How can a binder grip a surface where acidic side chains sit beside aromatic rings? Carboxylates are costly to pull out of water without a polar partner, while rings offer faces to pack against. This site on a bacterial DUF2283 domain-containing protein presents both, on a set of strands bordered by a loop.

Target: MKFHYYPETDSLYISLLDQPSVDSQEVADGIVLDFDAAGRLVGLDIDHASQTVDLSRLEASSLPIASLSLARDAAA

Starting nanobody: QVQLQESGGGLVQAGGSLRLSCTTSGFTSDIKIISWFRQAPGEEREFVGAINLRDGNTDYADSVKGRFTISRDNAKNTFYLQMNSLKTEDTAVYYCAALEIEGVPPDRAKKYGYWGQGTQVTVSS

This is the structural model for those sequences.
């Protein structure tokens, strides 16, 4: 699962599956869901993210993940 | 760091051909898609076409389908946009861009994290 924030456009993309999408659906103003050929949700696109989401804080509980990586600077 | 640089733009007569190059450096396995976009003065950026780096599949905007072709040369870290049967409507600044998320539709310009500076293409009648 990957989170990408785009400062130039103030948008957030949440990637759930690393597969091509074939269909997209706007489910609310500025919120688009992307689906693969099997109808699975592969990602979410959220416009105006700084106005609708608290981007300064991320909390996760009970996630069964082996690792976590934060990249504030791609060169670092 | 990921960098892209377009070249090959210029002035061409309608009906002519031109090949643009996108020279890349610093690519990681995280780069999934390379695309071409274009922007005419006073207009929004328009998707032109994309190549998926995993399987080589290409996709094109309807306005250029059949006339434009994307290819790659891995030995030179370069992607090409071959433009044939050019029209005055193709006049724009052309950009190459890189996308790190395969699930994003390739025409969603706001999700491209890396952009070149652009090269001008002018098609005269």

Residues are numbered sequentially along each chain, not by an antibody scheme. Every structure and change in binding here is predicted, not measured.

The starting binder meets the target through its CDR3 loop, between I101 and K111. Each trial edits the reference, meaning the best design so far, and is compared with it.

## Trial 1: K111P

Q: After K111P, does the binder attach better than before?

A: No, it is predicted to attach less well. Binder K111 lies against target Y6, Y13 and D45, hydrogen-bonds to S11 and forms a salt bridge with D45. The variant cannot be placed reliably, plausibly because proline lacks lysine's reach and charge and also constrains the backbone. The start remains the reference.

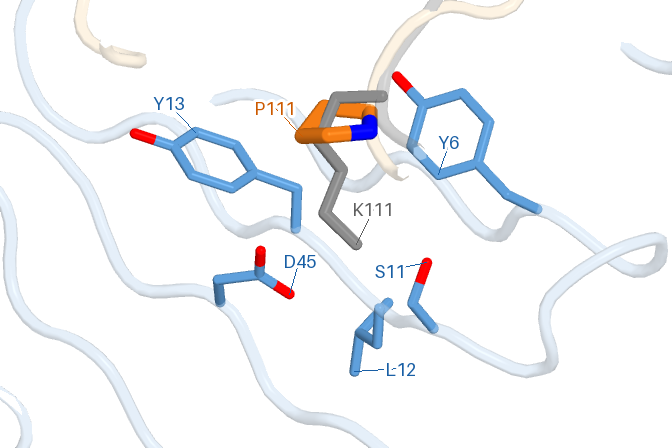
K111P beside target Y6, S11, Y13 and D45, with the old side chain gray, the new one orange and target residues blue. The close-ups each come from a single predicted structure, whose polar contacts are dashed; only those that persist from model to model count as bonds in the text.

## Trial 2: E102Q/P105A

Q: Is E102Q/P105A neutral as far as binding goes?

A: Yes, it is computed to be about neutral, and the reference stays. Glutamine keeps glutamate's packing against target Q19 and P20 without putting a negative charge near D18. Alanine only grazes target D34, where proline rests. Binder R54 gains bonds to target D18, and binder G103 trades a backbone hydrogen bond with target Q19 for one with Y13. Gains and losses may cancel.

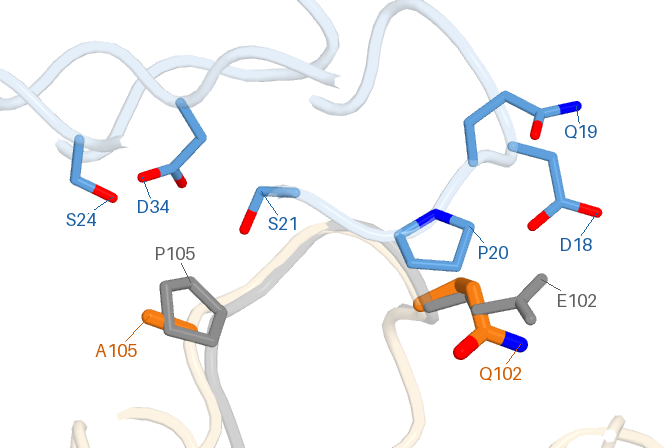
E102Q/P105A with target D18, Q19, P20, S21, S24 and D34.

## Trial 3: R108L

Q: Does R108L retain, exceed or fall short of the reference's binding?

A: It falls short in the prediction and is dropped. Binder R108, in CDR3, forms salt bridges with target D34 and D45. With leucine, no convincing bound arrangement emerges. A hydrocarbon presumably leaves these neighbouring carboxylates without a countercharge.

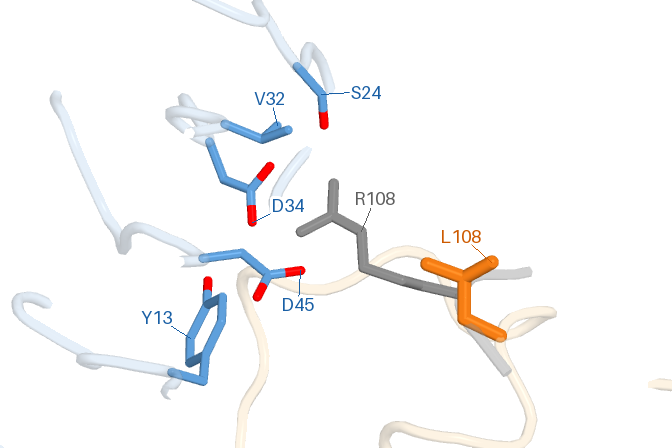
R108L with target Y13, S24, V32, D34 and D45.

## Trial 4: G103K/P105A/Y114D

Q: Should G103K/P105A/Y114D go forward into affinity maturation?

A: No, it seems to undermine predicted binding. In the reference, the backbone of binder G103 hydrogen-bonds to target Q19 and S21, binder P105 rests on target D34, and binder Y114 has no lasting contact. The variant's placement is uncertain. Lysine may crowd a spot where the backbone runs close to the target, but no edit is isolated here.

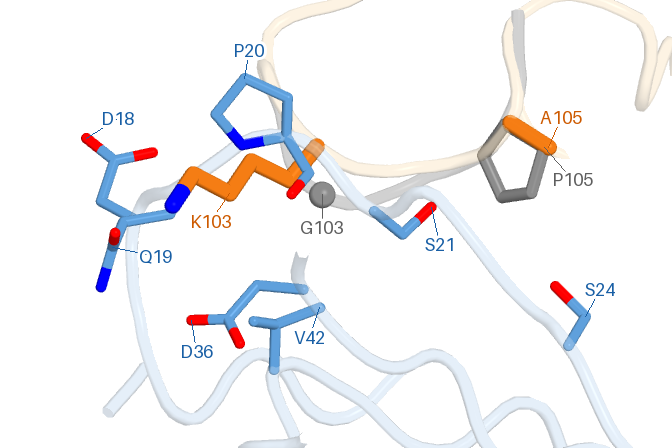
G103K/P105A, laid onto the reference's pose, with target D18, Q19, P20, S21, S24 and V42.

## Trial 5: N52Y

Q: In which direction does N52Y push binding?

A: Upward, by prediction, and this variant becomes the reference. In the binder's CDR2, asparagine only brushes P20 in the target loop, whereas tyrosine packs against it. Aromatic faces pair well with proline rings, which probably explains the gain. Binder R54 also picks up a hydrogen bond to the backbone of target D18.

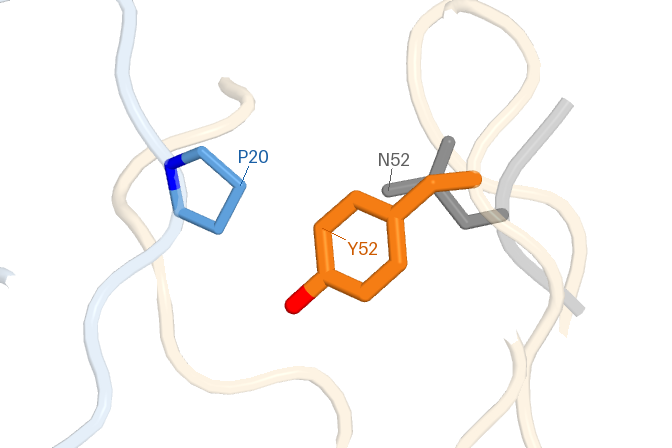
N52Y beside target P20.

## Trial 6: R54L/K110T/Y114F

Q: Does the binder hold the target better after R54L/K110T/Y114F?

A: Yes, it is modelled to hold better, and all three edits carry forward. Leucine gives up arginine's hydrogen bond to target D18, threonine rests on target T9 as lysine does, and phenylalanine loses a faint touch with target A74. Binder K111 gains packing against target Y13, while target D18 loses both a salt bridge with binder K32 and an unfavorable closeness to binder E102. These mixed changes do not single out a cause.

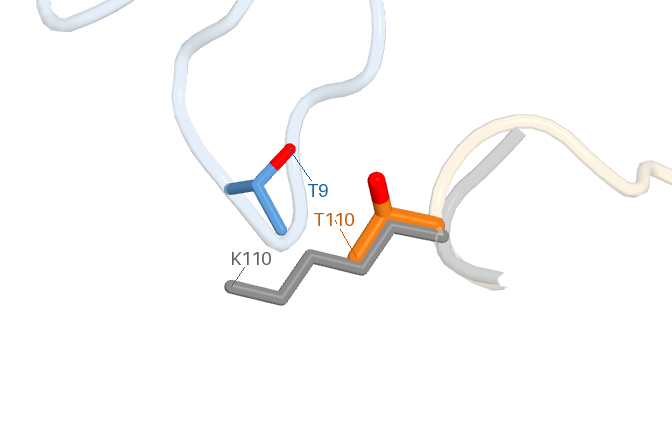
K110T beside target T9.

## Trial 7: K111Y

Q: Is K111Y a neutral edit?

A: No, it is predicted to be strongly detrimental and is discarded. Binder K111 hydrogen-bonds to target Y6 and S11, lies against Y6 and Y13, and pairs with D45. The tyrosine variant yields no dependable complex. A bulky, neutral ring seems a poor substitute for a slender chain with a charged tip.

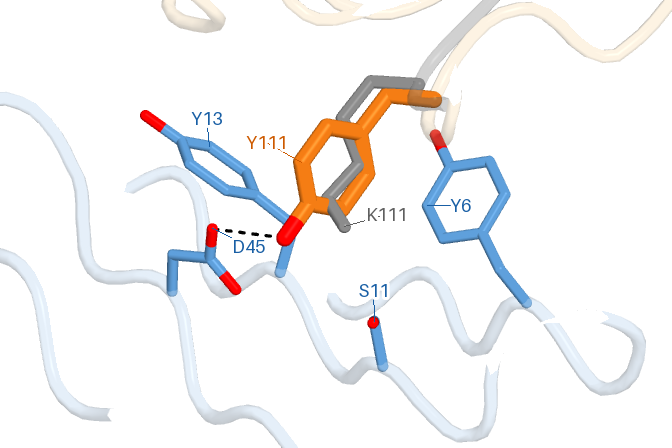
K111Y with target Y6, S11, Y13 and D45.

## Trial 8: I101V

Q: Does I101V match, surpass or fall short of the reference?

A: Its computed binding falls short, so isoleucine stays. Both side chains sit against target H4 and Y13, but with valine, binder K111 loses its backbone hydrogen bond to target Y6. Having one carbon fewer may loosen the fit and shift the rest of CDR3.

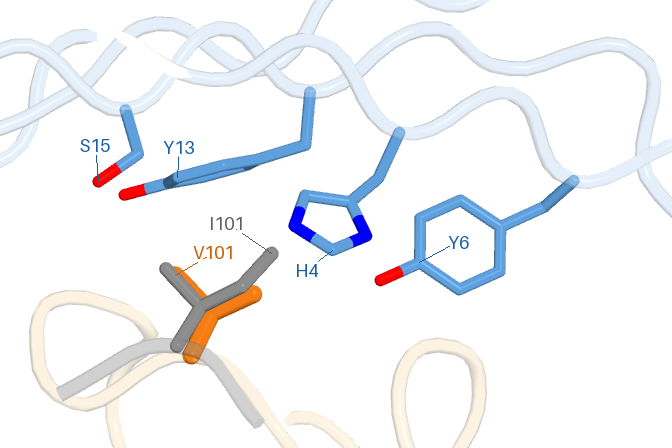
I101V with target H4, Y6, Y13 and S15.

## Trial 9: E102P/K111Y

Q: Does E102P/K111Y belong in an affinity-maturation round?

A: No, it is expected to weaken binding. Proline shifts packing from target Q19 and P20 to D18 and Q19. Tyrosine is now seated against target Y6, S11, Y13 and D45, and hydrogen-bonds to D45, but lysine's salt bridge and hydrogen bonds to Y6 and S11 are gone. Together with trial 7, this suggests that filling the space does not replace the charge.

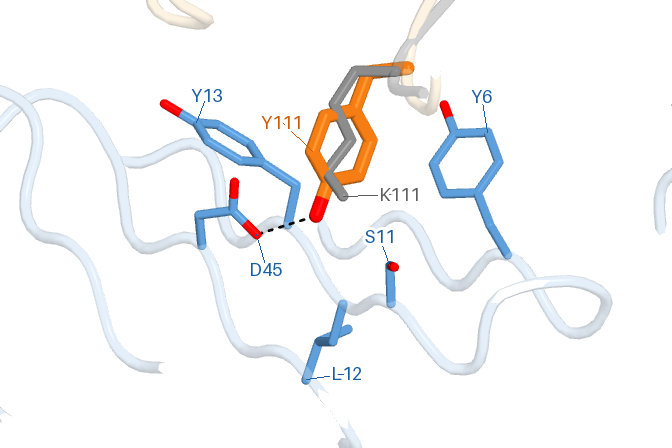
K111Y, in the double variant, with target Y6, S11, Y13 and D45.

## Trial 10: Y52M/V104M

Q: Which way does Y52M/V104M move binding?

A: Downward in the prediction, so neither edit is kept. Binder M52 fails to maintain tyrosine's contact with target P20, while binder M104 still meets target Y13, as valine does. Binder E102 and K111 also lose packing against target P20 and Y13, respectively. Losing the ring is a likely cost, given trial 5, though the longer chain at 104 may contribute.

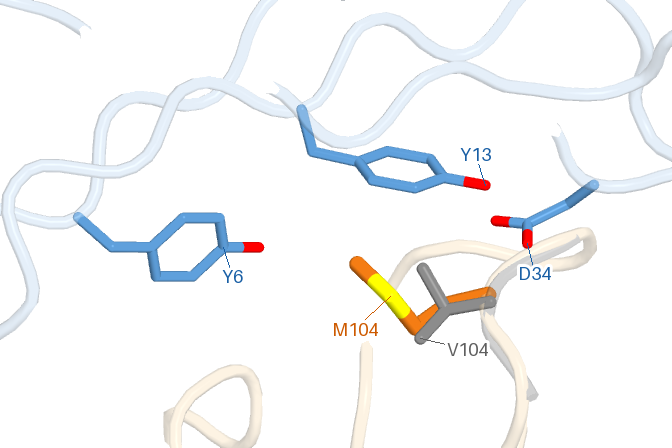
V104M with target Y6, Y13 and D34.

## Trial 11: G103S

Q: With G103S, does the binder attach more firmly?

A: Yes, it is predicted to, and this variant becomes the reference. Glycine offers only backbone hydrogen bonds, to target Q19 and S21. Serine's backbone bonds to target Y13 and S21, while its side chain hydrogen-bonds to Y13 and S15 and nestles against V42. A small hydroxyl seems to suit this niche among the target's own hydroxyls, outweighing the contacts that binder positions 102 and 103 lose with target Q19.

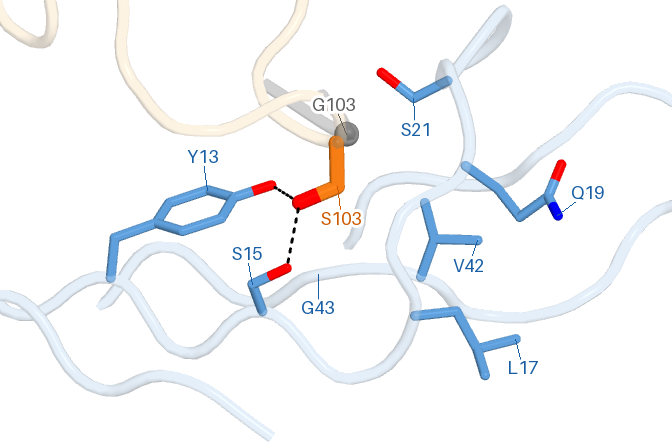
G103S with target Y13, S15, Q19, S21 and V42.

## Trial 12: T110R

Q: Is T110R neutral for binding?

A: Yes, it is modelled as roughly neutral, and threonine stays. Binder T110 leans on T9 in a target helix, whereas arginine merely skims T9 and Y6. Binder E102 and R108 gain packing against target D18 and D45, respectively, which may compensate. The added charge finds no acidic partner.

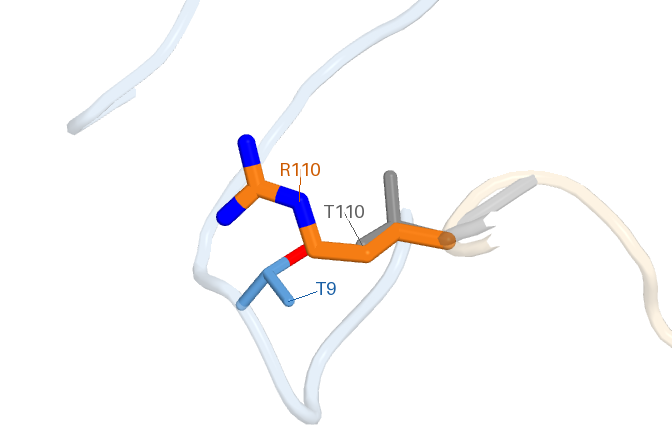
T110R beside target T9.

## Trial 13: K111N

Q: Does K111N keep, exceed or fall short of the reference's binding?

A: It is predicted to fall far short, so lysine stays. The variant has no trustworthy position on the target. Asparagine can form hydrogen bonds, but it is uncharged and probably too short to run along target Y6 and Y13 and reach S11 and D45 as lysine does.

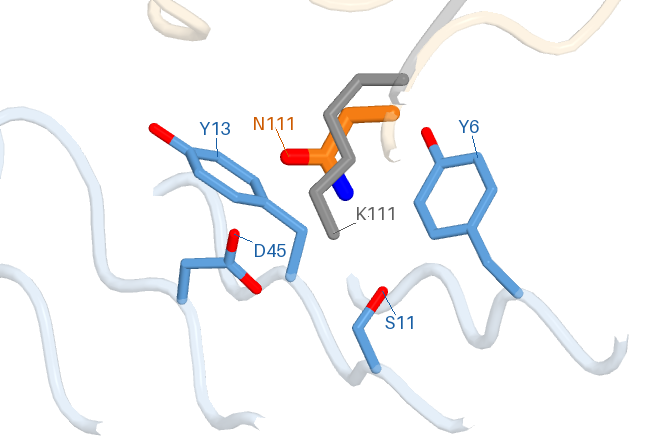
K111N with target Y6, S11, Y13 and D45.

## Trial 14: L54R/E102L

Q: Should L54R/E102L be taken into affinity maturation?

A: Yes, it seems to boost predicted binding and becomes the reference. Binder L54 has no stable contact, whereas the restored arginine forms a salt bridge with target D18 and hydrogen-bonds to its backbone. Binder E102 touches only target P20, whereas leucine spreads across D18, Q19 and P20. Adding a positive charge and removing a negative one plausibly suits this acidic loop, although the credit cannot be divided.

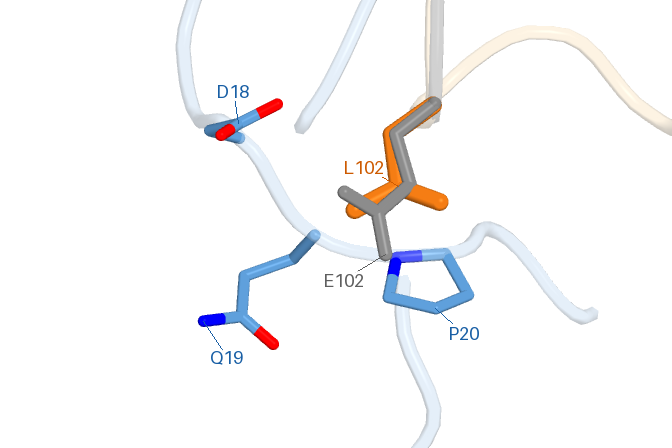
E102L with target D18, Q19 and P20.

## Trial 15: V104T/R108Y

Q: In which direction does V104T/R108Y take binding?

A: Downward, as computed, and the reference stands. Threonine is shaped like valine but more polar, and it hardly engages target Y13. Tyrosine makes only glancing contacts where arginine hydrogen-bonds to target S24 and bridges to D34 and D45. Binder K111 also loses its backbone bond to target Y6. The missing charge echoes trial 3, but either edit could contribute.

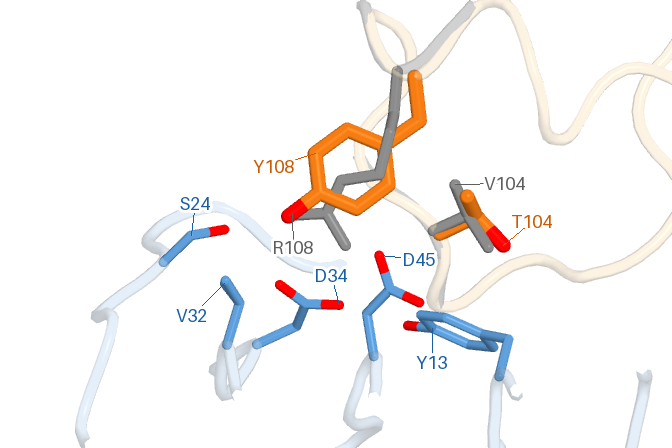
V104T/R108Y with target Y13, S24, V32, D34 and D45.

## Trial 16: P105S

Q: Does P105S make the binder attach better?

A: No, it is expected to attach less well, so proline stays. Proline sits against target D34, while serine only brushes S21, S24 and D34, and binder K111 loses its packing with target Y13. The ring may both supply contact and shape CDR3. Alanine's apparent tolerance in trial 2 could reflect compensation by E102Q.

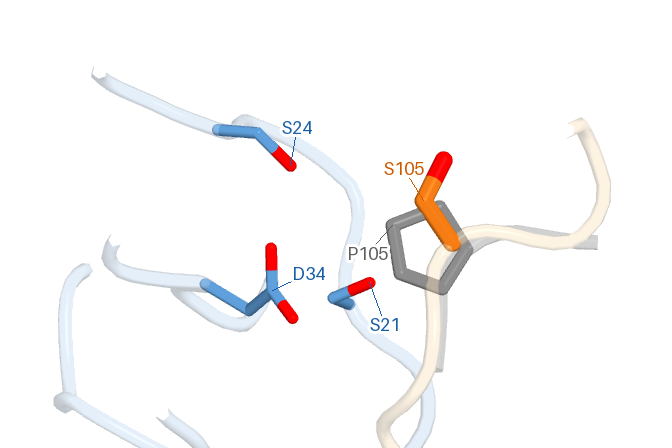
P105S with target S21, S24 and D34.

## Trial 17: L102D/S103T/T110V

Q: Is L102D/S103T/T110V a neutral combination?

A: No, it is predicted to be highly detrimental and is set aside. Aspartate loses leucine's packing on the target loop and puts a negative charge near target D18. Binder T103 keeps serine's contacts, and binder V110 still meets target T9. Target Y13 gains a backbone hydrogen bond with binder V104 but loses packing with binder K111. The contacts point toward L102D, though it is not tested alone.

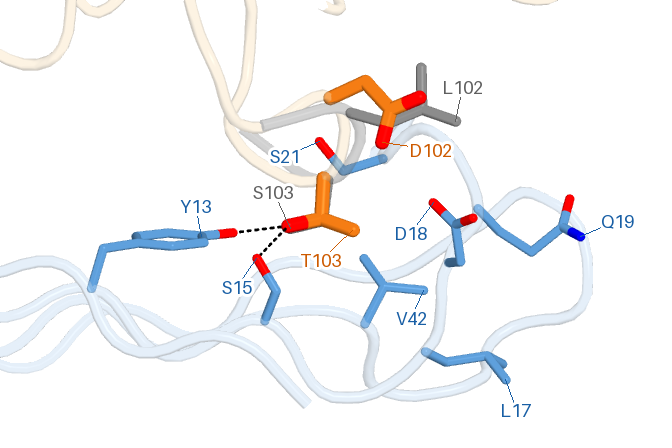
L102D/S103T with target Y13, S15, D18, Q19, S21 and V42.

## What the target wants

The best design is that of trial 14, predicted to bind far better than the start and modelled with a confident interface. It carries N52Y/E102L/G103S/K110T/Y114F, with arginine back at position 54.

Final sequence: QVQLQESGGGLVQAGGSLRLSCTTSGFTSDIKIISWFRQAPGEEREFVGAIYLRDGNTDYADSVKGRFTISRDNAKNTFYLQMNSLKTEDTAVYYCAALEILSVPPDRATKYGFWGQGTQVTVSS

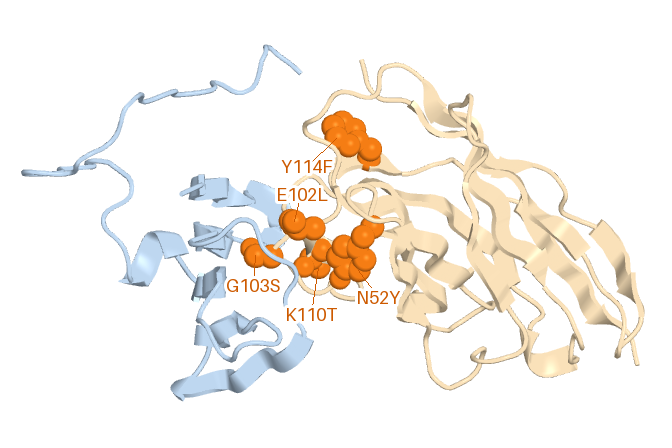
The whole final complex, with the target pale blue, the binder pale orange and side chains that differ from the start as orange spheres.

On the target's strands, the predictions favor long, positive side chains: binder K111 reaching past the tyrosines to target D45, and binder R108 spanning target D34 and D45. Around these they favor nonpolar packing, with binder I101 on target H4 and Y13, binder P105 on target D34 and, less certainly, binder V104 on target Y13. Binder position 103 suits a serine that bonds to target Y13 and S15.

At the target's loop, they favor an aromatic ring at binder position 52 against target P20, and the pairing of binder R54 and L102 around target D18. Binder position 110 appears more forgiving, accepting threonine or arginine about equally.

They disfavor uncharged replacements at binder positions 108 and 111, a shorter side chain at 101 and serine at 105. On the weaker evidence of combined edits, they also argue against an acid at 102 and a long, charged side chain at 103.